Design review of a nanobody against Haloferacales CheD

Target, the probable chemoreceptor glutamine deamidase CheD: MTRDRQRRSSAQLKQVGIAEYAVVTDETVLSTSGVGSCLGIVLRDSFNDVSGLIHVMLPTAEESRDGNPAKFVDTGLPLLIEEMVEAGASKRRLEGWVVGGSEMLSFSSDGDSIGGRNIAAAKQGFKQYGIDVAGTDVGGSHGRSIRFDPASESVSIQTAADNTTQTI

Starting nanobody: QVQLQESGGGLVQPGGSLRLSCAASGFNLNDGPNYWVRQAPEKGLEWVSTILAIEGSTYYKDSVKGRFTVSRDNAKNTLYLQMNSLKPEDAAQYYCARANATTGEYPYRGQGTQVTVSS

Here is the predicted structure of the unmutated complex.
Amino acid sequence: MTRDRQRRSSAQLKQVGIAEYAVVTDETVLSTSGVGSCLGIVLRDSFNDVSGLIHVMLPTAEESRDGNPAKFVDTGLPLLIEEMVEAGASKRRLEGWVVGGSEMLSFSSDGDSIGGRNIAAAKQGFKQYGIDVAGTDVGGSHGRSIRFDPASESVSIQTAADNTTQTI
Amino acid sequence: QVQLQESGGGLVQPGGSLRLSCAASGFNLNDGPNYWVRQAPEKGLEWVSTILAIEGSTYYKDSVKGRFTVSRDNAKNTLYLQMNSLKPEDAAQYYCARANATTGEYPYRGQGTQVTVSS
């Protein structure tokens, strides 16, 4: 009925720290920075308008693990999924983006990197939970910052070595 | 009416055991993740344990790993926390809770049940 030309207010921003996550059900932009060998994982249910971002550090929890499940790919991914479902998402409608996993801090003599193992764990988790891959930007040797905009359903990535923004 | 009600607290000696229960009514515990949190006098809420709904995976604060076990009985809609090898630092009011995933807080909880470890 109303044809008011009132502009949308600026989108709110929720910053997600390392080993943290957040779920939003509005147009709030989800953001995380400092993504080196860590991963930023974005999940989205576009039908129910539920979005989540988690910043995981390590691929798997160990026997003497830190109590925070958001720190690890294998524990953080199912936690994010279940919190998104609680917020109204349908598990079978989830699509996701995986960003990060650079090889900046490889000190292993056998050549395995934390970044590479994180990427592998995320791929396995997406397969295990039936999450459609919407995009990836993984590997390399640079740090990344990530923004997910629910309104455009896009992930914007800024690298430390590049002032330009890549969108996936 | 949506309610969580904790029970099973009490006084035990160091090294003793208690089993806490949390009866849920008005909703199913299997609708999302469930949490045990605790609060000592003049302290904030401290996360203790998480159990996921669908897969039943469990997670624990480092200081309680190996001593505490969270579980859920879906038929009874009841959450449990088995606490073994209790220490004085475990003394607190214990709550079962649901999270607000946007804020990371635990606003949805019962009245709690007191655990006291004698010294």

The site centres on a target helix bearing nonpolar Pro78 and Leu79 and acidic Glu82, Glu83 and Glu86. All three binder CDRs meet this helix. CDR3 also reaches a target strand at Val23, while the framework lies against the target stretch from Arg65 to Pro69. Numbering is sequential along each chain, with no antibody scheme applied. Every structure and binding outcome here comes from computation, not experiment.

1. A53Q+T102I changes binder Ala53 in CDR2, whose backbone hydrogen-bonds to target Glu82, and binder Thr102 in CDR3, which bonds to the backbone of target Val23. The pair is predicted to bind far more loosely than the starting design, which remains the running best. The variant has no reliable pose, so contacts cannot show which swap is responsible.

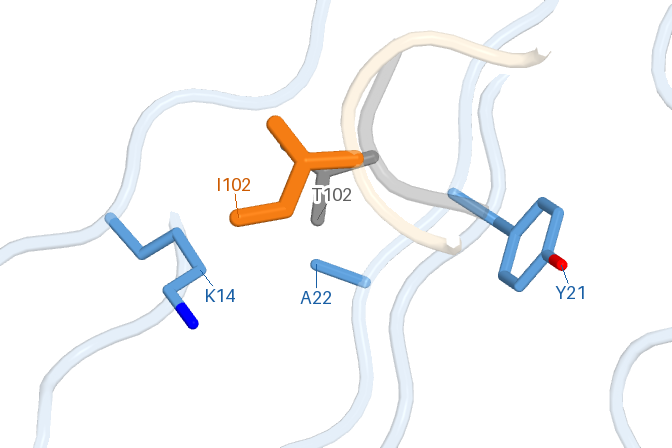
T102I is shown with the old side chain in gray, the new one in orange, and target Lys14, Tyr21 and Ala22 in blue. Dashes in these pictures mark polar contacts in a single prediction; a bond that most other predictions lack is treated as absent in the text.

2. L52N+A101Y replaces binder Leu52, which rests on target Pro78, Leu79 and Glu82, and binder Ala101, which sits against target Val23 and Glu83. Under these swaps, predicted affinity moves downward. No dependable placement emerges. Polar asparagine may suit the nonpolar patch poorly, or tyrosine may be too large for the space alanine fills.

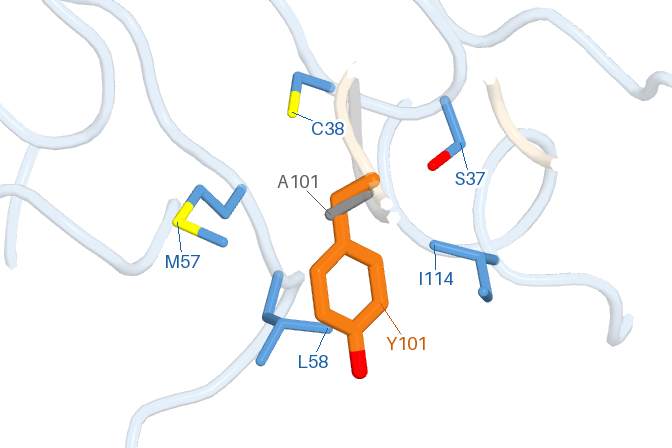
A101Y is shown with target Ser37, Cys38, Met57, Leu58 and Ile114.

3. L52V+T102A shortens binder Leu52 over the target helix and removes the hydroxyl of binder Thr102 beside target Val23. The modelled grip loosens sharply, and the pose is uncertain. Valine keeps the hydrophobic character but may lack the necessary reach, although its effect cannot be separated from that of T102A.

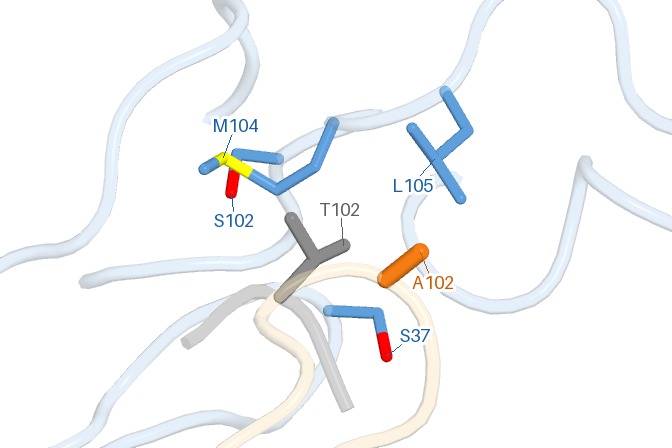
T102A appears with target Ser37, Ser102, Met104 and Leu105.

4. D31K+A53Q+A101V+T102R alters binder Asp31 in CDR1, which grazes target Glu86, along with binder Ala53 at target Glu82 and binder Ala101 and Thr102 at target Val23. Adding these swaps is expected to make binding much weaker. The binder cannot be placed with confidence. Every new side chain is larger, so crowding is one possible cause.

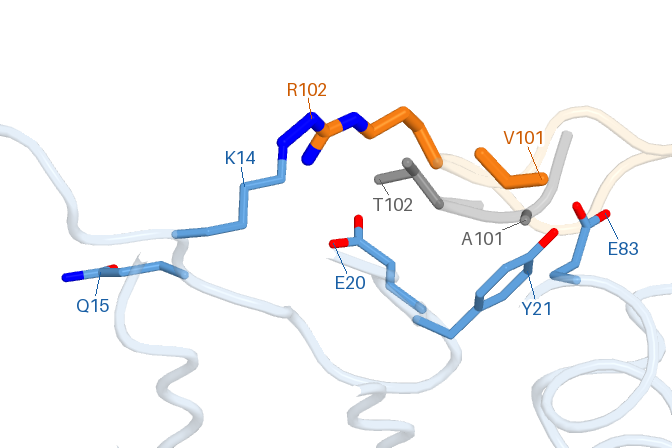
A101V+T102R is drawn with target Lys14, Gln15, Glu20, Tyr21 and Glu83.

5. P33S+Y35E+A53K+I54A involves binder Pro33, lying against target Glu82 and Glu83, binder Tyr35, hydrogen-bonded to that same Glu83, and binder Ala53 and Ile54, whose backbones bond to target Glu82. The computed effect on binding is strongly negative. No trustworthy contacts are available, but a glutamate at position 35 could repel the carboxylate that tyrosine engages.

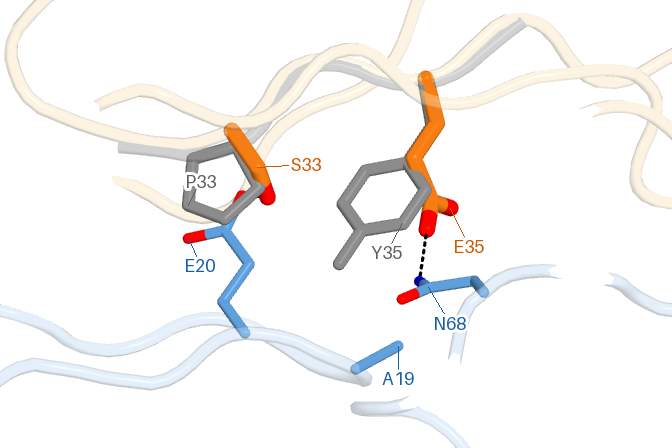
P33S+Y35E is shown with target Ala19, Glu20 and Asn68.

6. P33K+L52R puts long, positive side chains in place of binder Pro33 and Leu52, which both touch target Glu82 and its helical neighbours. Modelling flags the pair as far looser than the running best and gives no clear pose. Charge that complements the acidic helix apparently cannot make up for the close fit of one or both original residues.

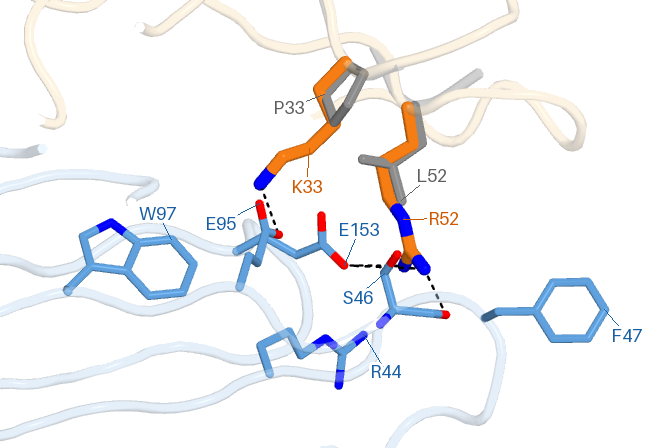
P33K+L52R appears with target Arg44, Phe47, Glu95, Trp97 and Glu153.

7. Y35L+I54T+E55A+Y59R changes binder Tyr35, Ile54 and Glu55, which hydrogen-bond to target Glu83, Glu82 and Tyr129 respectively, and binder Tyr59, which covers target Pro69 and Thr75. Predicted affinity falls steeply, and the binding mode is unresolved. Losing the tyrosines plausibly costs both polar and packing contacts, but no single swap can be blamed.

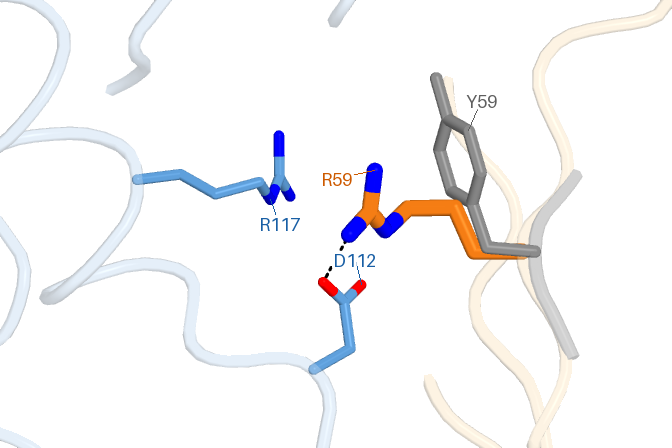
Y59R is drawn with target Asp112 and Arg117.

8. L52R+Y59W+R98I+A101M revisits binder Leu52, Tyr59 and Ala101, which lie against target Leu79, Pro69 and Val23 respectively, and replaces binder Arg98, the salt-bridge partner of target Glu86. The variant's modelled grip loosens greatly, with no convincing pose. Likely contributors include the missing salt bridge and a charge introduced at the nonpolar patch.

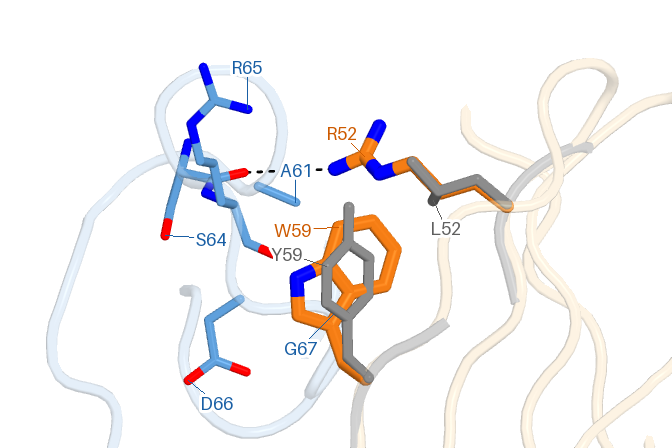
L52R+Y59W is shown with target Ala61, Ser64, Arg65, Asp66 and Gly67.

9. D31S+A53V removes the charge of binder Asp31, at the edge of target Glu86, and enlarges binder Ala53, which holds target Glu82 through its backbone. Adding the pair is expected to make binding much tighter, and it becomes the running best. Val53 keeps the backbone bond and now also packs against Glu82, while Ser31 still only brushes Glu86. The gain may come from the added packing, from less repulsion between acids, or from both.

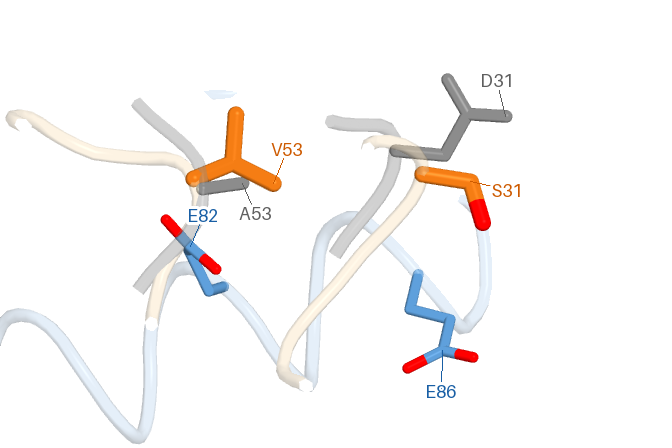
D31S+A53V appears with target Glu82 and Glu86.

10. A99K+T102S changes binder Ala99, in marginal contact with target Glu83, and binder Thr102, which in the running best hydrogen-bonds to target Lys14 as well as Val23. The predicted effect on binding is positive, and both swaps are kept. Lys99 lies against target Tyr21 and hydrogen-bonds to it, while Ser102 pairs backbone to backbone with Val23 and gives up the Lys14 bond. Lysine's longer reach is a plausible source of the gain, though this step does not isolate it.

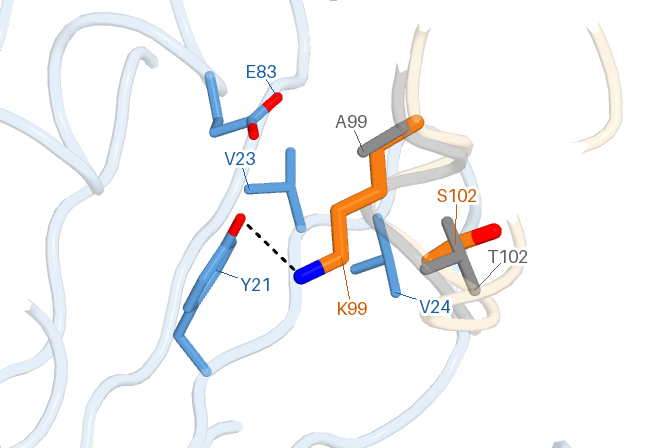
A99K+T102S is drawn with target Tyr21, Val23, Val24 and Glu83.

11. G56D+N100D+S102Y+Y106F replaces binder Ser102, the backbone partner of target Val23, and binder Gly56, Asn100 and Tyr106, none of which touches the target consistently. The set is predicted to bind more tightly than the running best and is carried forward. In place of the Val23 bond, Tyr102 bonds through its backbone to target Lys14 and packs against target Lys14 and Val24. Binder Lys99 loses its packing against target Tyr21 but keeps the hydrogen bond. The other new residues make no lasting contact, so the tyrosine ring is the likeliest contributor, although indirect effects remain possible.

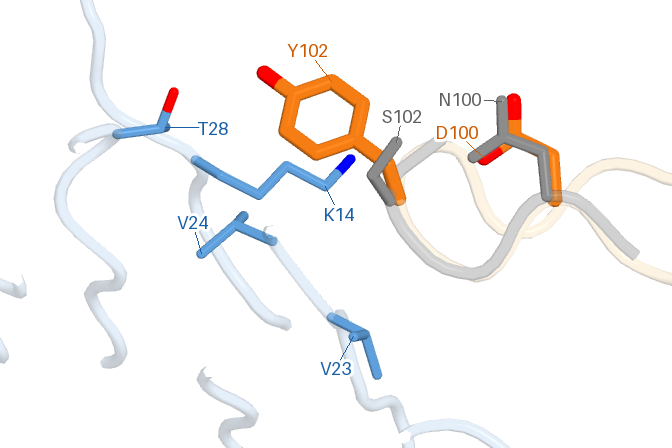
N100D+S102Y is shown with target Lys14, Val23, Val24 and Thr28.

12. G32E+P33H+I54N+E55Q alters binder Gly32, which skims target Glu82 and Glu86, and binder Pro33 on the same helix. It also changes binder Ile54, by now nestled against target Pro78, Ile81 and Glu82, and binder Glu55, now only grazing target Gln128 and Tyr129. Computed affinity moves far downward, leaving no reliable pose. An extra acid beside the glutamates, bulk at position 33 or a polar residue at position 54 could each be responsible.

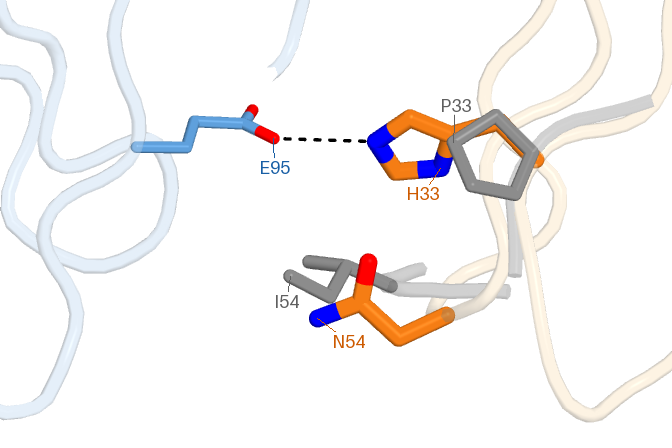
P33H+I54N appears with target Glu95.

13. S31R+I54R puts arginine at binder Ser31, on the fringe of target Glu86, and at binder Ile54, against target Pro78, Ile81 and Glu82. The modelled grip loosens drastically, and the binder's placement is uncertain. As in step 6, the result suggests that nearby acids do not make arginine a substitute for a nonpolar packing residue, though S31R may share the blame.

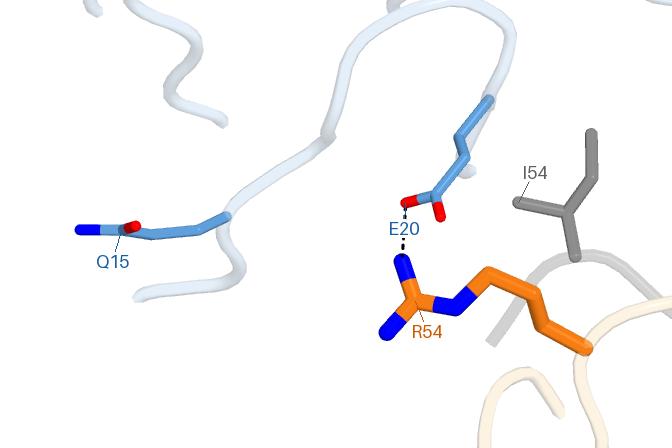
I54R is drawn with target Gln15 and Glu20.

14. L52I+Y102I changes the branching of binder Leu52, on target Pro78, Leu79 and Glu82, and takes the ring of binder Tyr102 away from target Lys14 and Val24. Adding these swaps is expected to weaken binding, so they are not kept. Ile52 retains leucine's partners and binder Pro33 gains contact with target Leu79, but Ile102 scarcely reaches the target strands. The loss therefore probably arises at position 102, where a short, branched chain covers less surface than a ring.

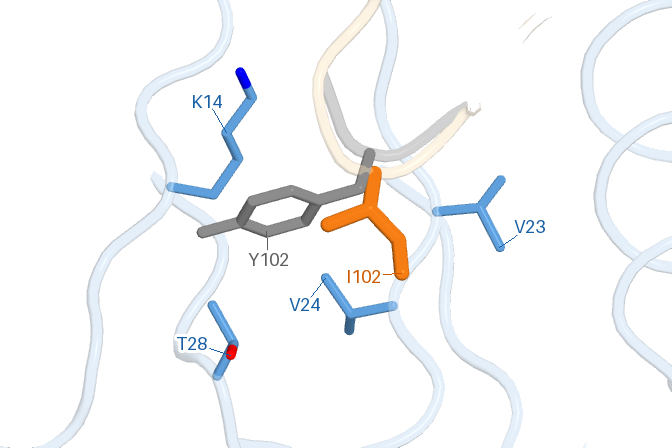
Y102I is shown with target Lys14, Val23, Val24 and Thr28.

15. V53A+Y102S returns binder Val53, packed against target Glu82, and binder Tyr102, packed against target Lys14 and Val24, to earlier residues. The predicted effect is strongly negative, and the running best stands. Ala53 and Ser102 make backbone bonds to target Glu82 and Val23 respectively, but the packing at both positions disappears. Binder Ile54 also loses its packing against target Pro78 and Ile81, which suggests that Val53 helps seat its neighbour. The cost cannot be divided between the swaps.

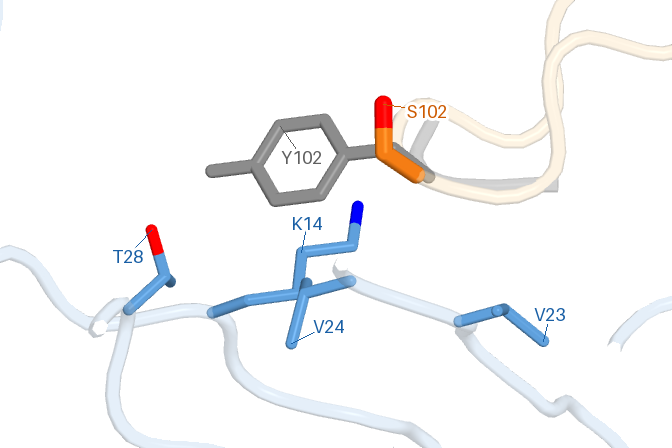
Y102S appears with target Lys14, Val23, Val24 and Thr28.

The best design overall comes from step 11 and carries D31S+A53V+G56D+A99K+N100D+T102Y+Y106F relative to the start. It is predicted to bind far more tightly than the starting nanobody, with a confidently modelled interface.

Final nanobody: QVQLQESGGGLVQPGGSLRLSCAASGFNLNSGPNYWVRQAPEKGLEWVSTILVIEDSTYYKDSVKGRFTVSRDNAKNTLYLQMNSLKPEDAAQYYCARKDAYTGEFPYRGQGTQVTVSS

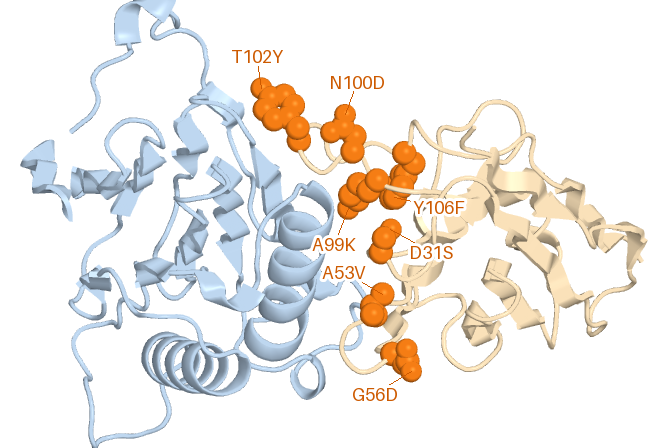
The whole final complex is shown with the target in pale blue, the binder in pale orange and the side chains that differ from the start as orange spheres.

Against this target, the predictions favor medium-sized hydrophobic side chains in CDR2. Binder Leu52, Val53 and Ile54 together cover target Pro78, Leu79, Ile81 and Glu82, while the loop's backbone hydrogen-bonds to Glu82. The neighbouring acids take precisely placed partners: binder Tyr35 bonds to target Glu83 and Tyr21, and binder Arg98 forms a salt bridge with target Glu86. Compact binder Pro33 and Ala101 fit close against the helix.

At the target strands, the predictions favor an aromatic residue at binder position 102 over target Lys14 and Val24, accompanied by binder Lys99 reaching target Tyr21 and a backbone pairing between binder Ala101 and target Val23. On the other flank, binder Trp47 and Tyr59 lie against target Pro69, and binder Asp62 and Lys65 engage target Arg65, although the framework positions among these are never varied.

The predictions disfavor designs that put charged or polar side chains at binder positions 52 to 54, enlarge Pro33 or Ala101, or trim Val53 and Tyr102. These cautions all rest on combined swaps, so they are less certain for any single position. In particular, adding lysine or arginine at the expense of existing packing fares poorly in the models, despite the acidity of the site.